Scientist: The starting design is a 75-residue minibinder against an orphan protein from Alteromonadales.

Target sequence: MFRYNFQVLLISIIGMPFIASAQDDKLCEHLISFASKSKVGIPLKVKLINDWANLSKTCEHNEAEEGKEFCNYLIKNTSTEFMNINLSRVLSCSVNDFNLGSVHLNKISGEFSVFERPSLNQDIILNINFSIGDDVTKDFIEIKAEIEPVE

Starting design: SAEAQARALAEQLVELAREAAKHAEEIVLEPEVDDPDLGVTLELSVRAVRTPTGDGGYEITVDYSIRITPTDGDQ

Here is the predicted structure of the unmutated complex.
Amino acid sequence: MFRYNFQVLLISIIGMPFIASAQDDKLCEHLISFASKSKVGIPLKVKLINDWANLSKTCEHNEAEEGKEFCNYLIKNTSTEFMNINLSRVLSCSVNDFNLGSVHLNKISGEFSVFERPSLNQDIILNINFSIGDDVTKDFIEIKAEIEPVE
Amino acid sequence: SAEAQARALAEQLVELAREAAKHAEEIVLEPEVDDPDLGVTLELSVRAVRTPTGDGGYEITVDYSIRITPTDGDQ
């Protein structure tokens, strides 16, 4: 009798907040779908570029159809004004323990080379390169997925 | 103090990079914080690298530098 109550209570509590916190960002699904199409020796790459002062956003991609499709998503579904929010979303999708949301930053740059992403083939390396708030370089987030040849 | 708060923030970002390096070969972060309420500018450079040690293990090396300077306009 008490066992049934606990199970019902846990399901109810977990189910409601899950949508907002556990899988609240379709970007992760699109990033995984993009990266999963990597082939040995053929990297996939997209680069989201924002110019807040001119309210412009572009996305560059290599020749692969997967890059074009991911770029279309990024253009439609990311902030034009707040590139730091876009970065936080991308990094959270790429590295489970990384969260910039509590830090107020004027400027940030960096590079992540990610492996062991649970939802990706273990051979896929995800590289995130970014620069936000630099005086000379427009804000960008670059996402590259590749498989190094096994020797 | 303002310097102490900036140092605490820098240490949080360094630890964030160290934890992330468990799942990444290299993490480079170069943040700058210029908060008017804080009265100082924080510049941080962090590089965290995961290096295989053999036998399936790894080592995480973190190099960082912290610079805290007064922000202009402290009246």

How does the binder sit?

Colleague: Its first strand pairs backbone to backbone with the target stretch from Asn106 to Ser113, while its helix rests against target Phe98 and Val103. All structures and outcomes here are computed, not measured.

Scientist: Take binder valine 28 to alanine, glutamate 30 to alanine and glutamate 32 to aspartate. All three pair with the target's backbone, and Glu32 forms a salt bridge with target Lys107. What happens?

Colleague: Predicted binding is reduced, so the starting design remains the incumbent, the best so far. The mutant has no reliable pose. Alanine and aspartate may support the strand less well, but the mutations' effects cannot be separated.

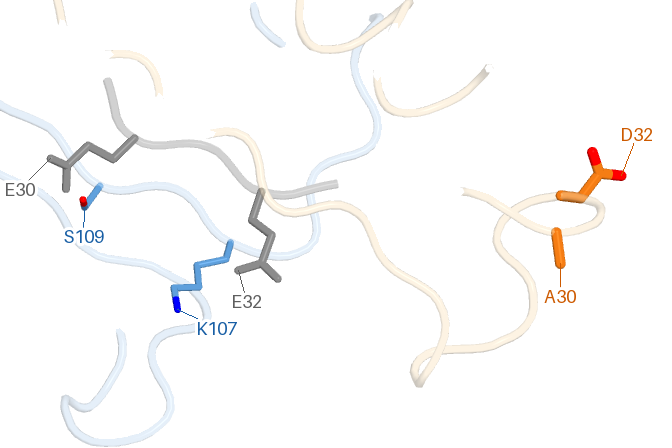
Glutamate 32 to aspartate and glutamate 30 to alanine on the earlier pose, with old side chains gray, new ones orange, and target Lys107 and Ser109 blue. Here and below, any dashes link polar atoms that lie close in one sampled model; the text counts only contacts that most of the models share.

Scientist: What about leucine 29 to asparagine? The leucine lies against target Ile108, Phe112 and Phe130.

Colleague: That is disfavored by the calculation, and the binder's placement becomes uncertain. A polar amide probably suits this hydrophobic patch poorly.

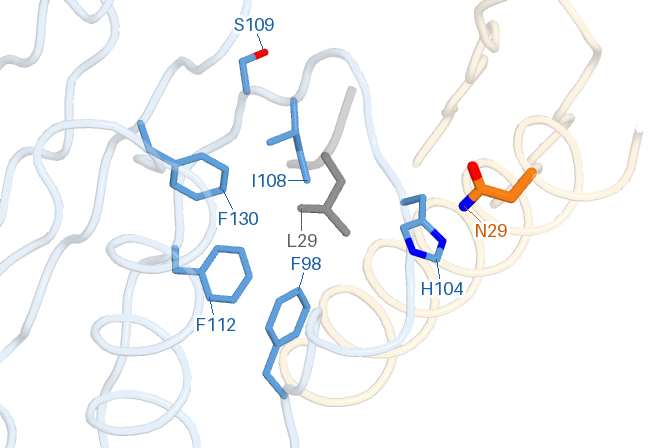
Leucine 29 to asparagine, overlaid on the earlier pose near target Ile108, Phe112 and Phe130.

Scientist: And leucine 16 to serine, histidine 23 to arginine and valine 28 to phenylalanine? The leucine touches target Phe98, and the others bond to the backbone of target Phe115 and Glu111, respectively.

Colleague: Together they are expected to hurt. No dependable pose emerges, so contacts cannot tell us why.

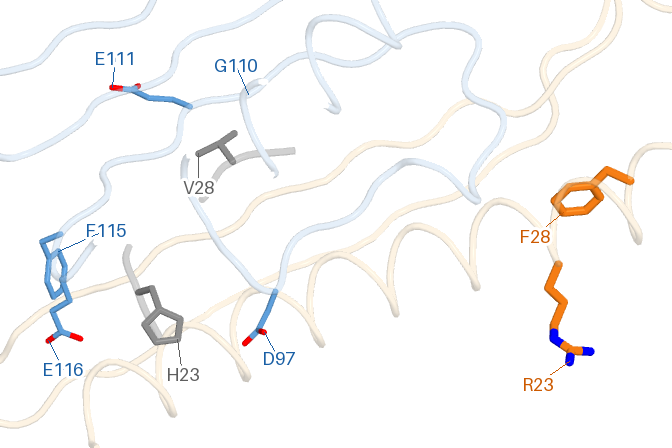
Valine 28 to phenylalanine and histidine 23 to arginine, on the earlier pose beside target Glu111, Phe115 and Glu116.

Scientist: Consider leucine 16 to alanine, histidine 23 to glutamate and glutamate 25 to valine. The first two have the contacts just described, and Glu25 pairs with target Ser113 and touches target Phe115.

Colleague: This mutant is predicted to weaken binding. It cannot be placed with confidence, and no single mutation can be blamed.

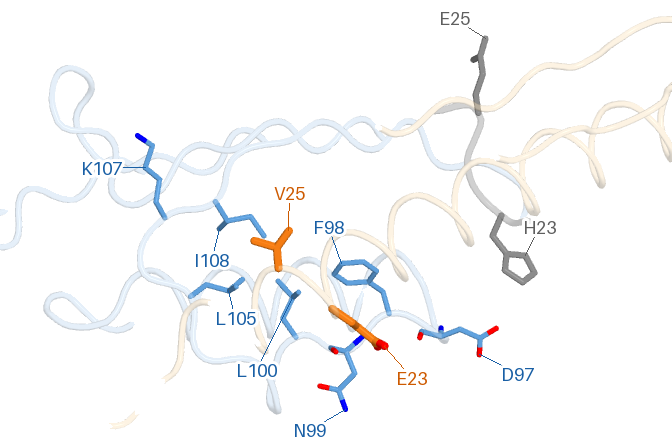
Glutamate 25 to valine and histidine 23 to glutamate on the earlier pose, with target Phe98, Leu105 and Ile108 drawn.

Scientist: What does leucine 16 to glutamine do alone, at that contact with target Phe98?

Colleague: Predicted binding is greatly improved, making this the incumbent. Gln16 still meets target Phe98, and also touches target Asn99 and hydrogen-bonds to its backbone. Glutamine seems long enough to pack while offering a polar tip. Binder Ala20 and His23 gain contacts with target Val95 and Glu116, respectively, though the strand's far end loses some with target Leu105 and Asn106.

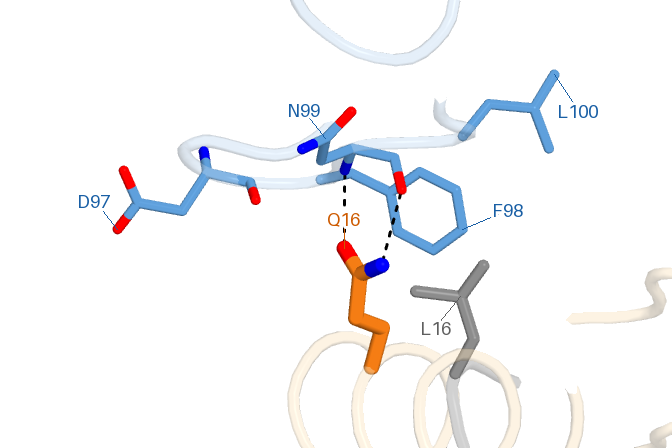
Leucine 16 to glutamine beside target Phe98 and Asn99.

Scientist: On the same helix, Leu9 touches target Val103. How does leucine 9 to tyrosine fare?

Colleague: It is computed to be favorable and is carried forward. Tyr9 keeps that contact and hydrogen-bonds to the backbone of target Leu100. Its ring likely replaces the leucine's packing while its hydroxyl anchors the target loop.

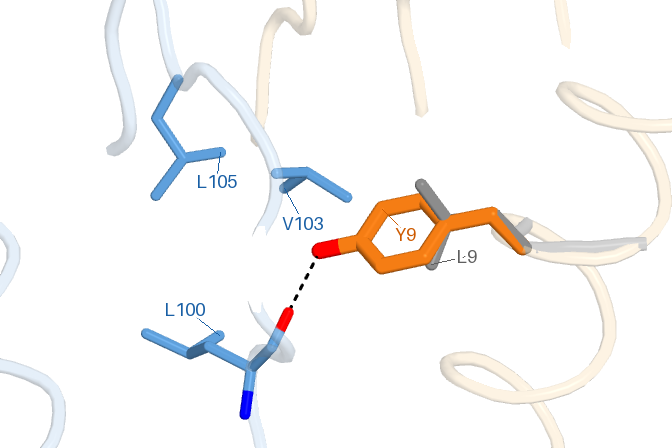
Leucine 9 to tyrosine near target Leu100 and Val103.

Scientist: On the binder's second strand, Arg50 leans on target Phe115. What about arginine 50 to leucine?

Colleague: Predicted binding is sharply reduced. Leucine still touches that ring, so the contacts explain little. Arginine's charge may matter, since it pairs with target Glu116 in the starting design.

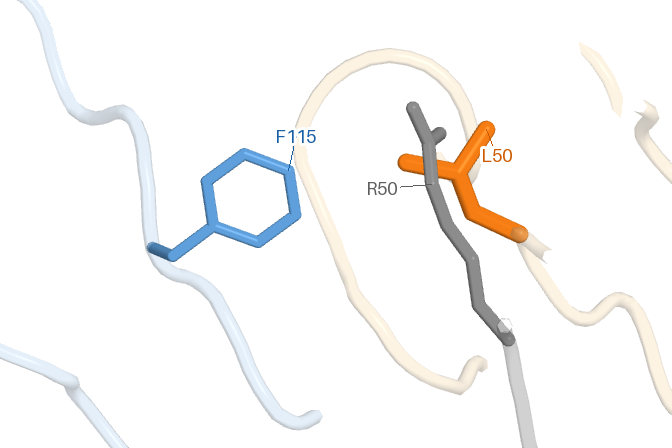
Arginine 50 to leucine beside target Phe115.

Scientist: And alanine 24 to methionine, in the binder loop that touches target Val114?

Colleague: It is strongly disfavored by the calculation. Met24 keeps the contact, but the pose shifts and binder His23 loses its hydrogen bonds to target Phe115 and Glu116. There is probably room only for a small side chain.

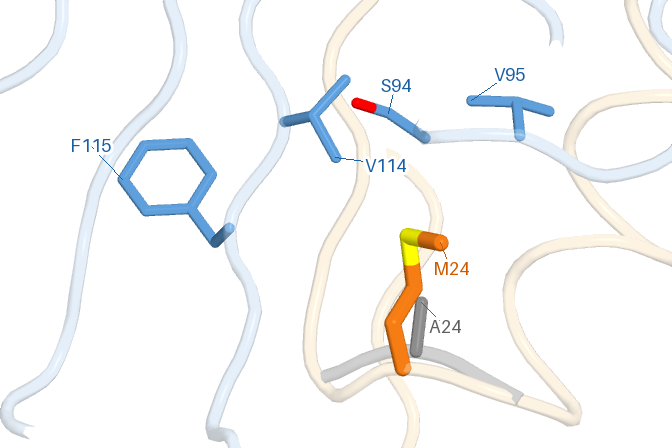
Alanine 24 to methionine near target Val114 and Phe115, with the old binder overlaid on the new pose.

Scientist: Binder Glu25 pairs with target Ser113, touches target Phe115 and lies near the like-charged target Glu148. What of glutamate 25 to leucine?

Colleague: That is expected to hurt badly, and no trustworthy pose results. Removing the like charge is apparently not enough; the site may prefer a long side chain with a polar end.

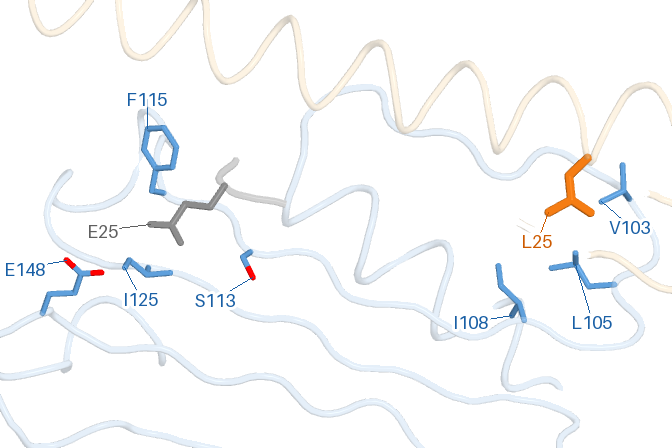
Glutamate 25 to leucine on the earlier pose, with target Ser113, Phe115 and Glu148.

Scientist: How about proline 31 to phenylalanine, where the binder strand meets target Ile108?

Colleague: It is computed to be unfavorable. Phe31 reaches target Leu105 as well, but binder Ala20 and Val28 lose their packing against target Val95 and Glu111. The bulky ring may disturb the fit elsewhere.

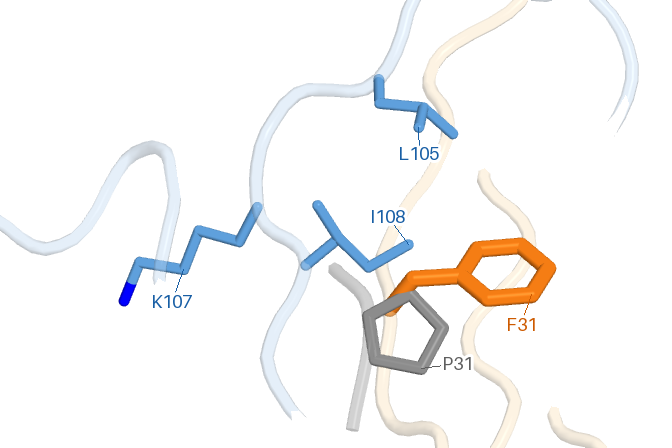
Proline 31 to phenylalanine beside target Leu105 and Ile108.

Scientist: Now take glutamate 25 to arginine, valine 28 to glutamate and aspartate 35 to phenylalanine. Glu25 sits near target Glu148, Val28 rests on target Gly110 and Glu111, and Asp35 only grazes target His104.

Colleague: The set is predicted to strengthen binding, and all three join the incumbent. Arg25 keeps the contacts with target Ser113 and Phe115 and forms a salt bridge with target Glu148. Glu28 retains its backbone bond to target Glu111 despite their like charges, and Phe35 makes no lasting contact. Binder Leu13 gains packing against target Phe98 and Leu100. The salt bridge is a plausible cause, but no mutant isolates it.

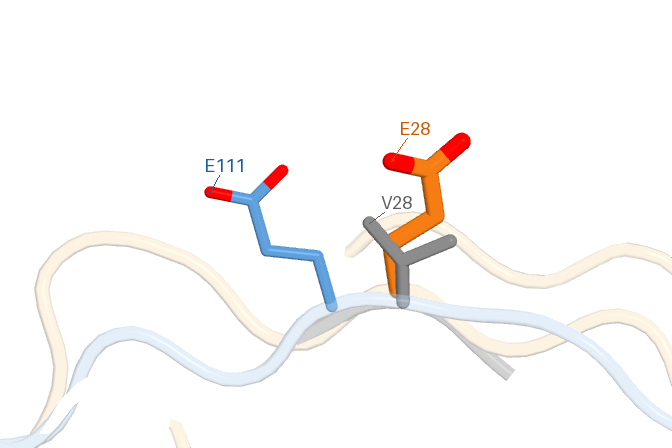
Valine 28 to glutamate beside target Glu111, with the old binder overlaid on the new pose.

Scientist: What about alanine 4 to lysine, arginine 25 to histidine and arginine 50 to lysine? Ala4 has no stable contact. Both arginines touch target Phe115, and they bridge to target Glu148 and Glu116, respectively.

Colleague: Predicted binding is reduced. His25 still touches target Phe115 but loses the salt bridge and backbone bond, and neither lysine engages the target steadily. Losing both bridges probably contributes, though each mutation's share is unknown.

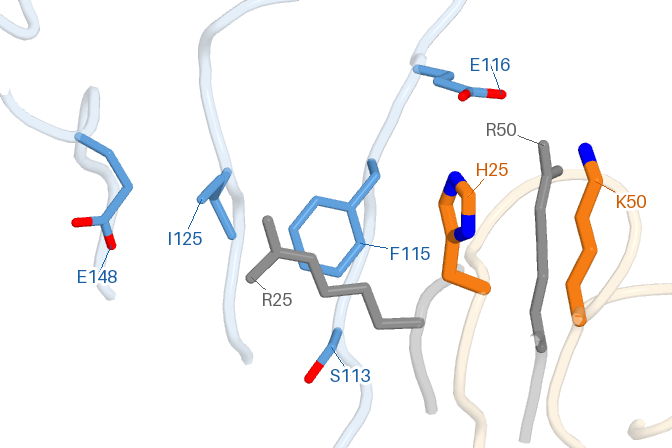
Arginine 25 to histidine and arginine 50 to lysine near target Phe115, Glu116 and Glu148.

Scientist: And alanine 20 to methionine, where the helix touches target Val95?

Colleague: The calculation disfavors it. Met20 additionally reaches target Phe98 and Phe112, and binder Leu29 gains packing, but binder Leu13 loses target Phe98. Crowding is possible, though the contacts give no clear explanation.

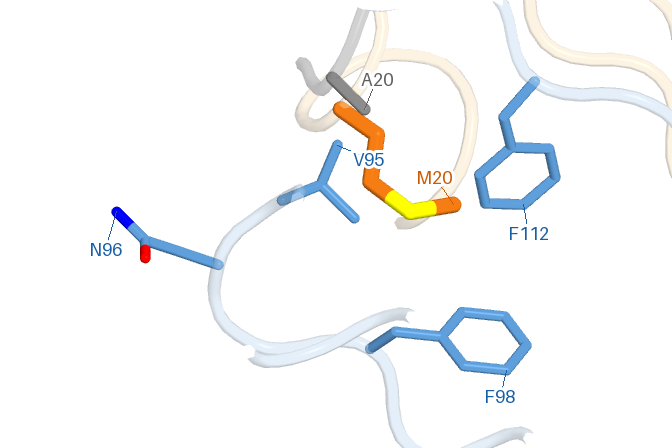
Alanine 20 to methionine among target Val95, Phe98 and Phe112.

Scientist: In the binder strand, Val33 sits against target Val103. What does valine 33 to aspartate do?

Colleague: It is predicted to weaken binding greatly. Asp33 lies against target Leu105 instead. A charge is probably costly among these nonpolar side chains, and aspartate is also a poor strand former.

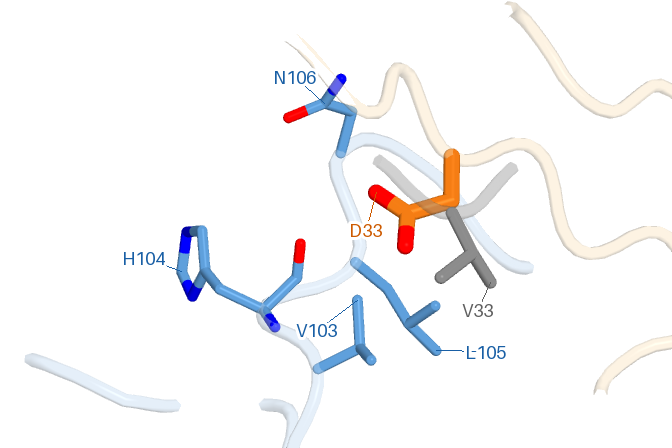
Valine 33 to aspartate near target Val103 and Leu105.

Scientist: What about glutamate 28 to asparagine? The glutamate pairs with the backbone of target Glu111, close to its negative charge.

Colleague: Predicted binding is essentially unchanged, and the incumbent stays. Asn28 keeps the backbone bond without the like charge, suggesting that the repulsion costs little.

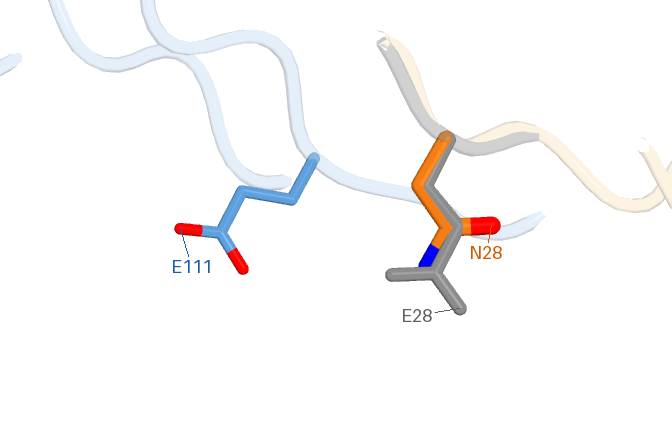
Glutamate 28 to asparagine beside target Glu111.

Scientist: And aspartate 34 to alanine? The aspartate touches target His104, pairs with its backbone and hydrogen-bonds to target Asn106.

Colleague: That is computed to be about neutral, so Asp34 stays. Alanine keeps both contacts with target His104, and the lost bond to target Asn106 appears dispensable.

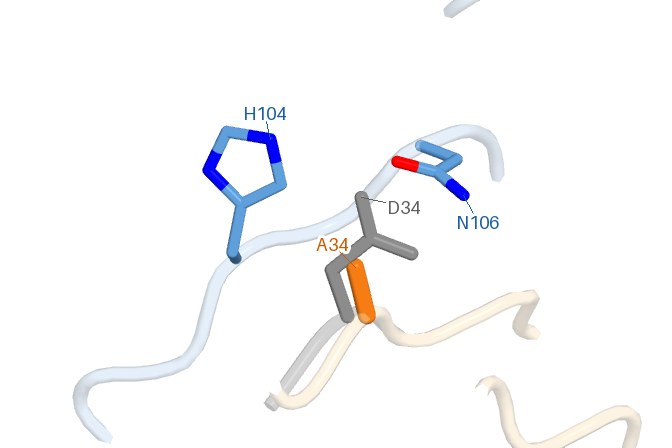
Aspartate 34 to alanine near target His104 and Asn106.

Scientist: Which design ranks highest overall?

Colleague: The incumbent carrying Tyr9, Gln16, Arg25, Glu28 and Phe35. Its interface is confidently modelled, and its predicted binding is much improved over the start.

Final design: SAEAQARAYAEQLVEQAREAAKHAREIELEPEVDFPDLGVTLELSVRAVRTPTGDGGYEITVDYSIRITPTDGDQ

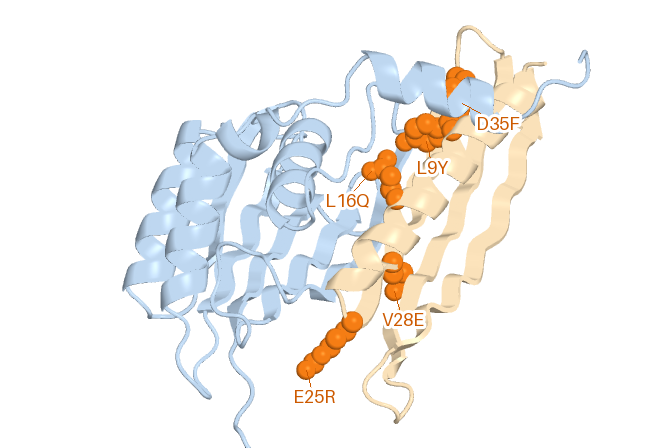
The whole final complex, target pale blue and binder pale orange, with side chains that differ from the start as orange spheres.

Scientist: So what does this target want from a binder?

Colleague: The predictions favor a strand paired along target His104 to Ser113, with hydrophobic side chains at binder positions 29 and 33. On the helix, they favor residues that both pack and hydrogen-bond to the target loop's backbone, as Tyr9 and Gln16 do. Arginines at binder positions 25 and 50 appear to suit target Phe115 and the nearby glutamates, while binder positions 28 and 34 tolerate some change.

They disfavor leucine in place of either arginine, a polar or charged residue at binder position 29 or 33, and extra bulk at binder Ala20, Ala24 or Pro31, even where the larger side chain touches more of the target.